The target is glycerol-3-phosphate cytidylyltransferase from Sulfitobacter, possibly a single domain of it: MQPSRKPRVVLTYGTFDLFHHGHVNLLRRLADLGTELIVGCSTDAFNQIKGKQCVMSYEQRRTILESCRYVDRVIPEDTWEQKRCDIVNYNVSTFAMGDDWTGKFDDLQDIAQVLYLPRTPEVSTTELRAQIGDRERRAMGR

The starting design is a minibinder of 83 residues: QPKIPPTPEVLKKIRRGIEKDFEEHVKELIKKYEKKNGGKLTEEEKEEIREKERKRVRKLYRKVDEKRGYTEEQIEFFLSALE

The target's site spans helices and loops. It offers nonpolar side chains, including Phe46, Ile49 and Trp80, alongside charged ones such as Asp78, Glu81 and Lys104. All structures and binding changes here are computed from predicted interfaces, not measured. Each variant makes one edit to the parent sequence, the best design so far, and is compared with it.

## Variant 1: position 22

The first edit puts valine in place of Phe22, in the binder's first helix. The starting design has no reliable placement on the target, so the phenylalanine has no assignable contacts. The edit is predicted to diminish binding. The variant cannot be placed reliably either, which leaves the loss unexplained, and Phe22 stays.

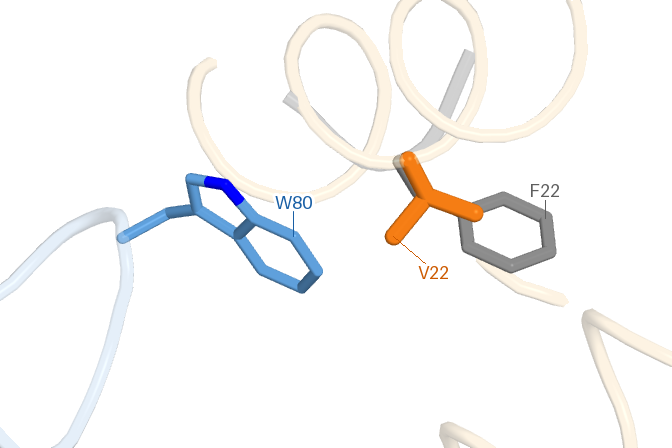
Valine (orange) in place of Phe22 (gray), with target Trp80 (blue). The close-ups each come from a single predicted structure, whose polar contacts are dashed; the text goes by what most predictions agree on, which may be fewer bonds.

## Variant 2: position 21

Next comes glycine in place of Asp21, a neighbor in the same helix whose contacts are likewise unknown. This edit is predicted to boost binding. The binder now takes up a defined position, with Gly21 just grazing target Trp80. Removing a charged side chain probably lets the helix approach the indole ring, outweighing glycine's usual cost to helix stability. The variant becomes the parent sequence.

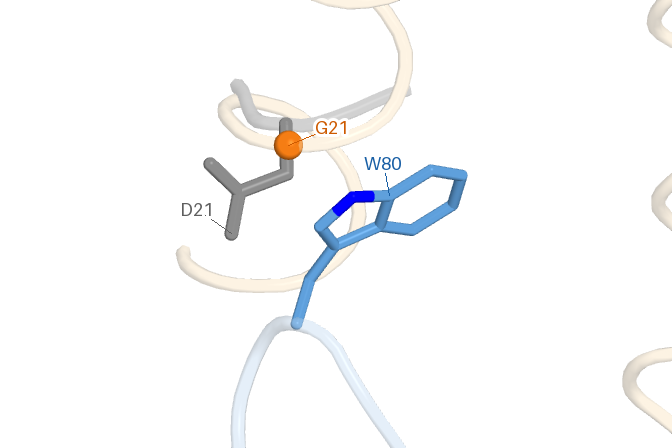
Glycine in place of Asp21, with target Trp80.

## Variant 3: position 61

In the binder's second helix, asparagine goes in place of Tyr61. The tyrosine lies against target Ile49, Thr79, Trp80 and Glu81, and forms hydrogen bonds with Glu81 and the Trp80 backbone. The edit is predicted to diminish binding sharply, and no dependable complex remains. Asparagine can form hydrogen bonds too, but it is probably too short to reach these partners or fill the ring's space.

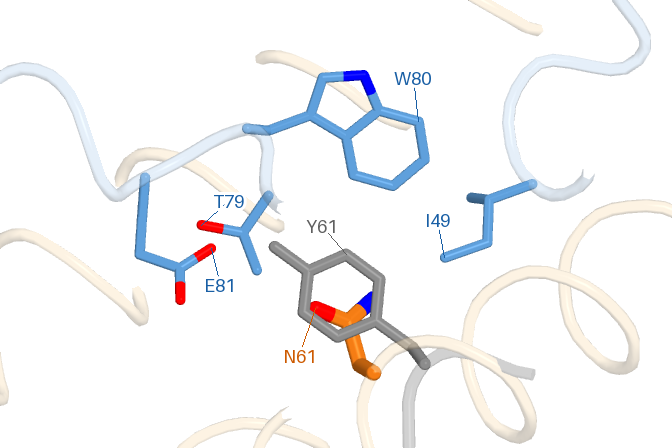
Asparagine in place of Tyr61, overlaid on the parent's pose, with target Ile49, Thr79, Trp80 and Glu81.

## Variant 4: position 56

This variant has glutamine in place of Arg56, which donates hydrogen bonds from the second helix to the backbone of target Gln48 and Ile49. Predicted binding is greatly diminished, and the binder's placement becomes uncertain. A shorter, neutral side chain may serve those backbone carbonyls less well than a long, positive one.

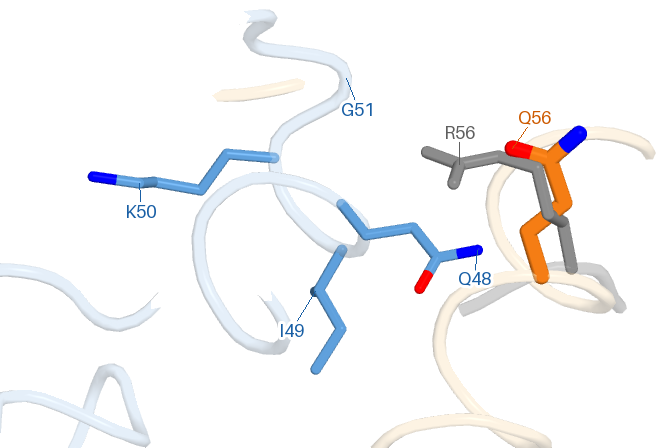
Glutamine in place of Arg56, overlaid on the parent's pose, with target Gln48, Ile49, Lys50 and Gly51.

## Variant 5: position 57

Alanine in place of Val57 trims a second-helix residue that rests against target Ile49 and Trp80. The edit is predicted to diminish binding severely, leaving no well-defined complex. Valine's branches likely fill a nonpolar gap between these target residues that a lone methyl group cannot.

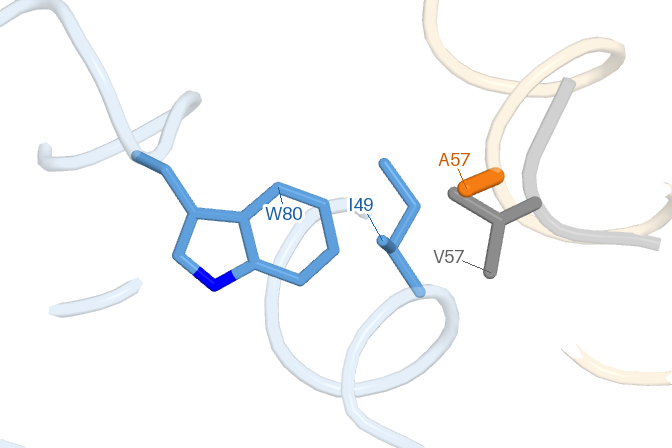
Alanine in place of Val57, overlaid on the parent's pose, with target Ile49 and Trp80.

## Variant 6: position 21

Alanine in place of Gly21 adds a methyl group where the first helix brushes target Trp80. The addition is predicted to diminish binding greatly, and the binder loses its settled position. Alanine is uncharged and favors helices, so crowding is the likely cause. Read together, the aspartate and alanine results suggest that there is no room here for a side chain.

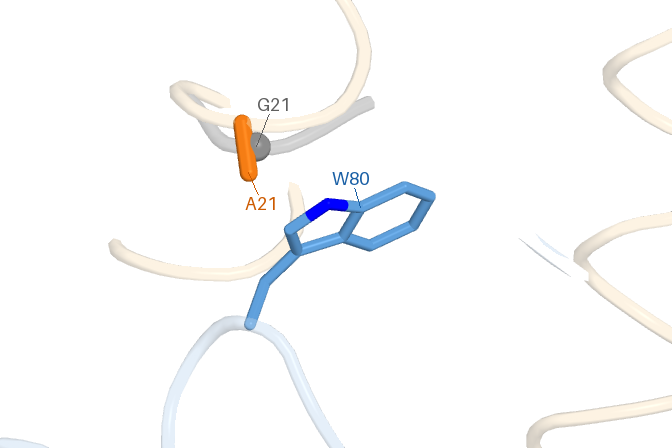
Alanine in place of Gly21, overlaid on the parent's pose, with target Trp80.

## Variant 7: position 60

Here tyrosine stands in place of Leu60, a second-helix residue in contact with target Gln48 and Ile49. The edit is predicted to boost binding strongly, and it enters the parent sequence.

Tyr60 lies against target Ala45, Phe46, Ile49 and Asp78, with hydrogen bonds to the Asp78 side chain and the backbones of Phe46 and Asp78. Its ring probably covers more nonpolar surface while bringing a hydroxyl to polar groups that leucine cannot use.

Other contacts shift too. Binder Arg68 gains packing with target Thr79 and a salt bridge to Glu81, while binder Arg56 trades its bond to the Gln48 backbone for packing with Ile49. Binder Tyr61 parts from target Ile49, and binder Glu24 loses its salt bridge to target Lys104.

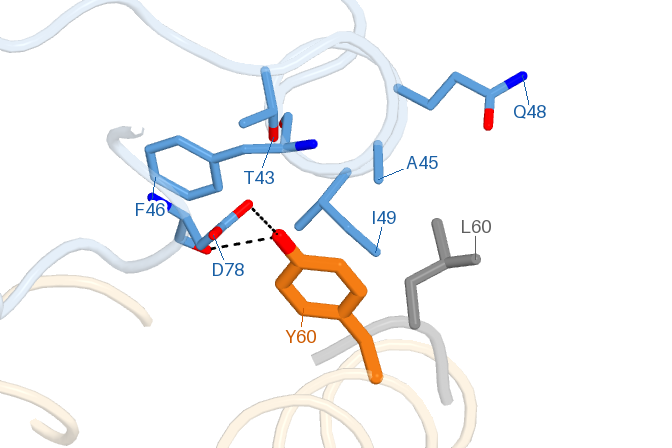
Tyrosine in place of Leu60, with target Thr43, Ala45, Phe46, Gln48, Ile49 and Asp78.

## Variant 8: position 53

Lysine in place of Glu53 reverses a charge in the second helix, at a residue with no persistent target contact. The reversal is predicted to diminish binding steeply, and the complex becomes ill defined. Contacts do not explain this, although the glutamate may help stabilize a helix rich in positive residues.

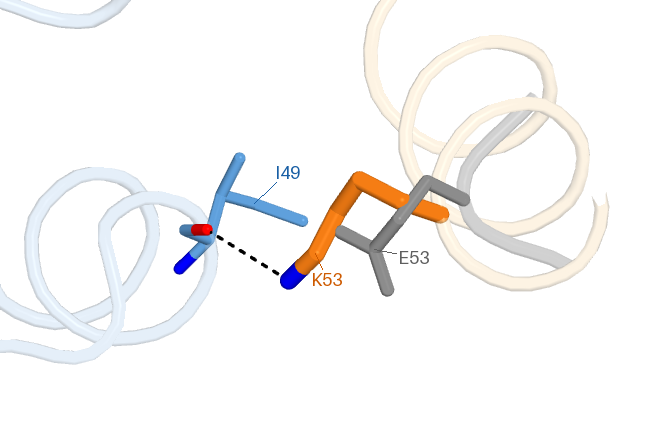
Lysine in place of Glu53, with target Ile49.

## Variant 9: position 4

The next edit is valine in place of Ile4, in a loop near the binder's amino terminus. The isoleucine does not consistently touch the target. Predicted binding is much diminished. Valine makes no lasting contact either, but binder Tyr60 loses its bond to the target's Phe46 backbone, and binder Arg68 loses its packing with Thr79 and salt bridge to Glu81. How the loop edit produces these distant changes is unclear.

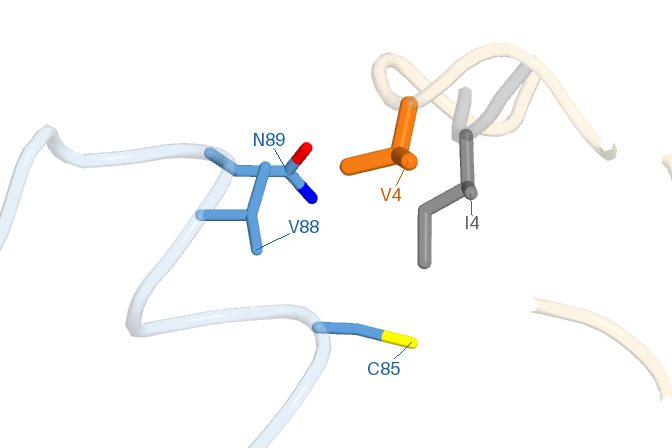
Valine in place of Ile4, with target Cys85, Val88 and Asn89.

## Variant 10: position 16

Lysine in place of Arg16 exchanges one positive residue for another at a first-helix position with no regular target partner. Binding is predicted to stay about the same. The lysine also finds no partner, which may explain the tolerance, though binder Phe22 loses its packing with target Trp80. The parent sequence keeps arginine.

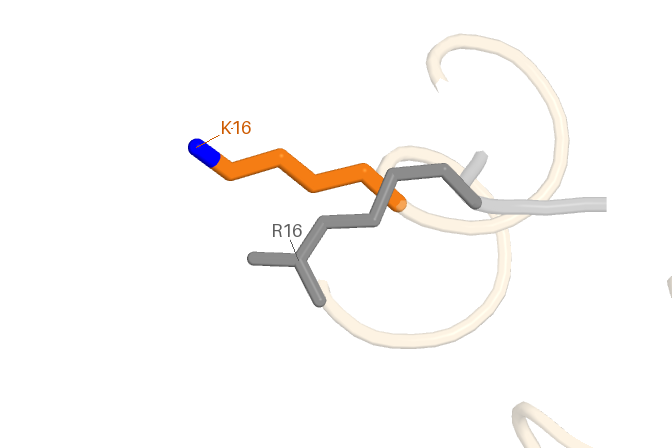
Lysine in place of Arg16, with no target residue near enough to be drawn.

## Variant 11: position 22

This variant carries glutamate in place of Phe22, whose ring rests on target Trp80 in the parent sequence. The edit is predicted to diminish binding drastically, and the binder can no longer be placed with confidence. Glutamate presumably gives up aromatic packing and brings a charge to a spot where it would be costly to bury.

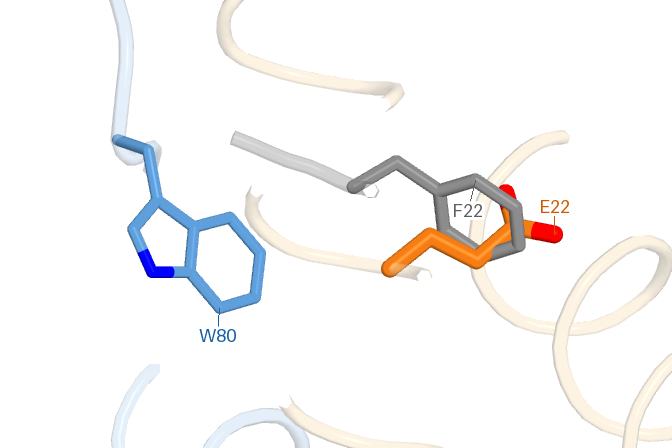
Glutamate in place of Phe22, with target Trp80.

## Variant 12: position 56

Lysine goes in place of Arg56, which now lies against target Ile49 and bonds to its backbone. Predicted binding is essentially unchanged. Lys56 only skims Ile49, binder Tyr60 loses its bond to the target's Phe46 backbone, and binder Val64 parts from target Asp78. Given the glutamine result, a long, positive side chain may matter more than the particular hydrogen bond. Arg56 is retained.

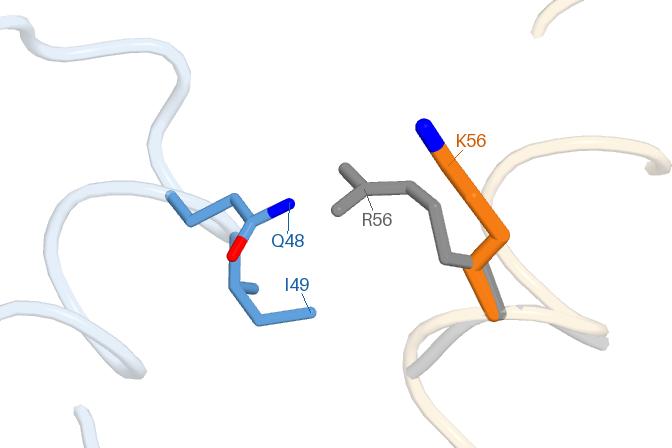
Lysine in place of Arg56, with target Gln48 and Ile49.

## Variant 13: position 6

Leucine in place of Pro6 alters the binder's amino-terminal loop at a residue without lasting target contact. The edit is predicted to boost binding and is carried forward. Leu6 gains no regular partner itself, but the backbone of binder Ile4 now forms a hydrogen bond to target Asn89, and binder Lys20 forms one to the backbone of target Lys104. Binder Val64 loses its packing with target Asp78. Removing proline's rigid ring may free the loop to settle against the target.

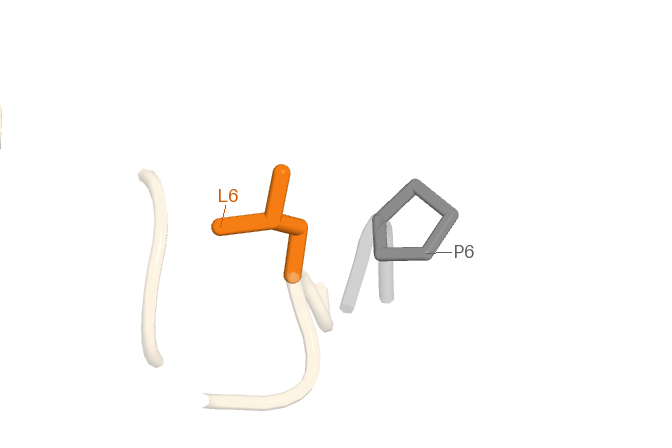
Leucine in place of Pro6, with no target residue near enough to be drawn.

## Variant 14: position 68

Late in the second helix, histidine goes in place of Arg68. The arginine lies against target Thr79, forms hydrogen bonds with Thr79 and Gln82, and makes a salt bridge to Glu81. This exchange is predicted to diminish binding. His68 maintains none of those contacts, probably because it is shorter and mostly uncharged.

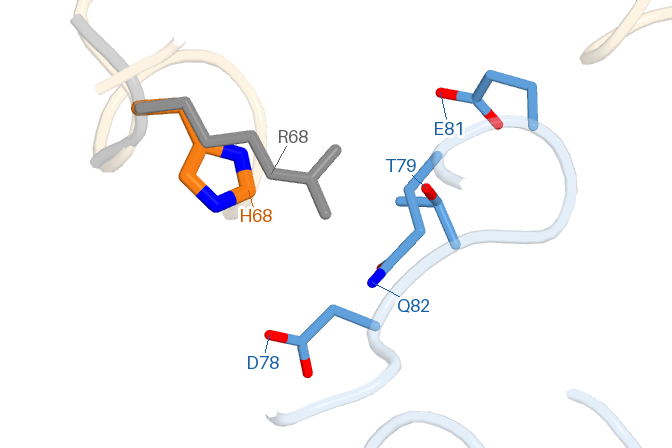
Histidine in place of Arg68, with target Asp78, Thr79, Glu81 and Gln82.

## Variant 15: position 56

Tryptophan in place of Arg56 sets a large ring where arginine touches target Ile49 and bonds to its backbone. The edit is predicted to diminish binding heavily. Trp56 does lie against target Gln48 and Ile49, but the backbone hydrogen bond disappears, as does the bond from binder Lys20 to target Lys104. Added packing apparently cannot replace a flexible, positive side chain here.

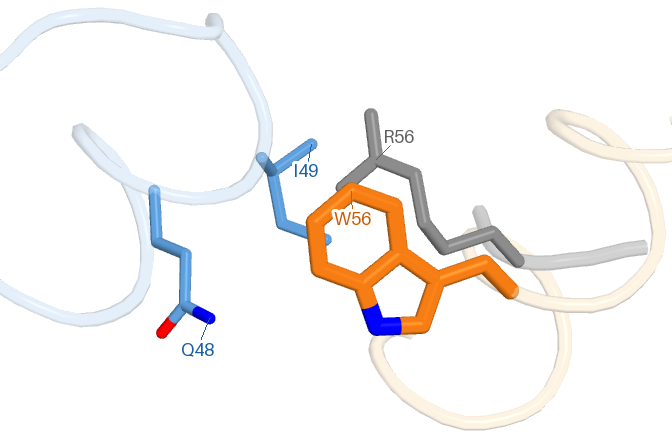
Tryptophan in place of Arg56, with target Gln48 and Ile49.

## Variant 16: position 68

Leucine in place of Arg68 puts a nonpolar residue where arginine meets target Thr79, Glu81 and Gln82. Predicted binding is sharply diminished, with no reliable placement left. Leucine's side chain offers neither charge nor hydrogen bonds, so this result, like that for histidine, suggests that the patch favors a long, positive donor.

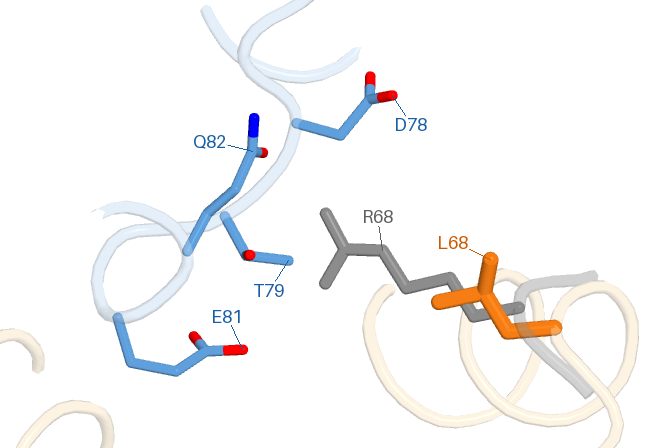
Leucine in place of Arg68, overlaid on the parent's pose, with target Asp78, Thr79, Glu81 and Gln82.

## Variant 17: position 14

Methionine in place of Ile14 changes a first-helix residue that sits against target Cys85. The edit is predicted to leave binding much as it is. Met14 keeps that contact and also reaches target Glu81, suggesting that either nonpolar side chain is adequate. Isoleucine stays in the parent sequence.

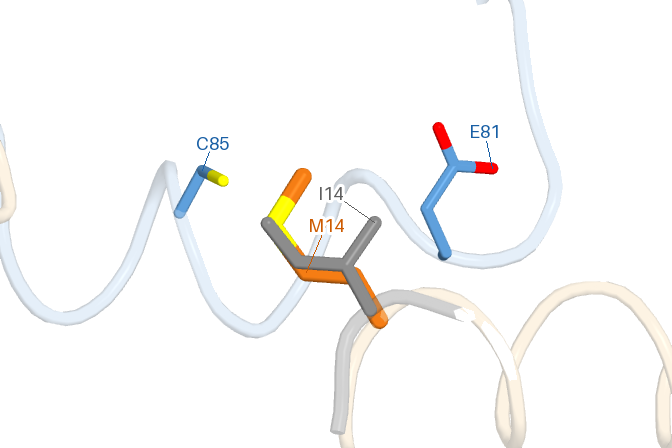
Methionine in place of Ile14, with target Glu81 and Cys85.

## What the target asks of a binder

The best design carries glycine in place of Asp21, tyrosine in place of Leu60 and leucine in place of Pro6. Together these edits are predicted to boost binding greatly over the start, and the interface is modelled with confidence.

Its sequence is: QPKIPLTPEVLKKIRRGIEKGFEEHVKELIKKYEKKNGGKLTEEEKEEIREKERKRVRKYYRKVDEKRGYTEEQIEFFLSALE

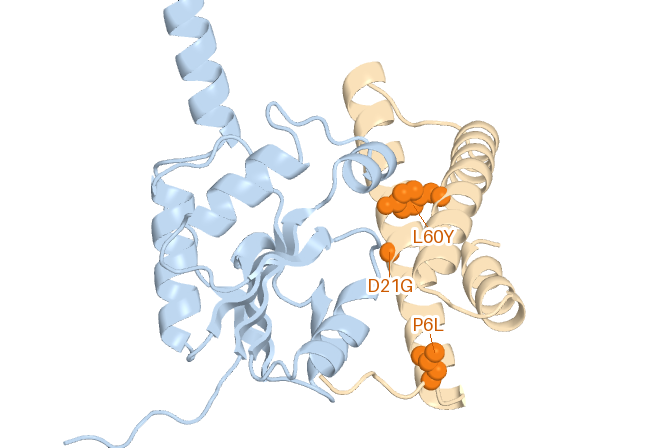
The whole final complex, with the target pale blue, the binder pale orange and the side chains that differ from the start as orange spheres.

The predictions favor a close fit around target Trp80 and Ile49. On the binder, this means glycine at 21, phenylalanine at 22, valine's nonpolar bulk at 57, and tyrosines at 60 and 61, which combine ring packing with hydrogen bonds. Adding a side chain at 21, putting a negative charge at 22, or shrinking 22, 57 or 61 is disfavored.

Around this core, the predictions favor long, positive side chains: arginine or lysine at binder position 56, beside target Ile49, and arginine at 68, facing target Glu81. The neutral replacements tried at both positions fare worse. The final model also has salt bridges from binder Lys13, Lys20 and Glu24 to target Asp110, Asp107 and Lys104, respectively, though no variant edits them. Binder position 14 accepts isoleucine or methionine against target Cys85.

For less evident reasons, the predictions also favor the binder's Ile4, Leu6 and Glu53. A residue that shows no lasting target contact should therefore not be assumed free to change.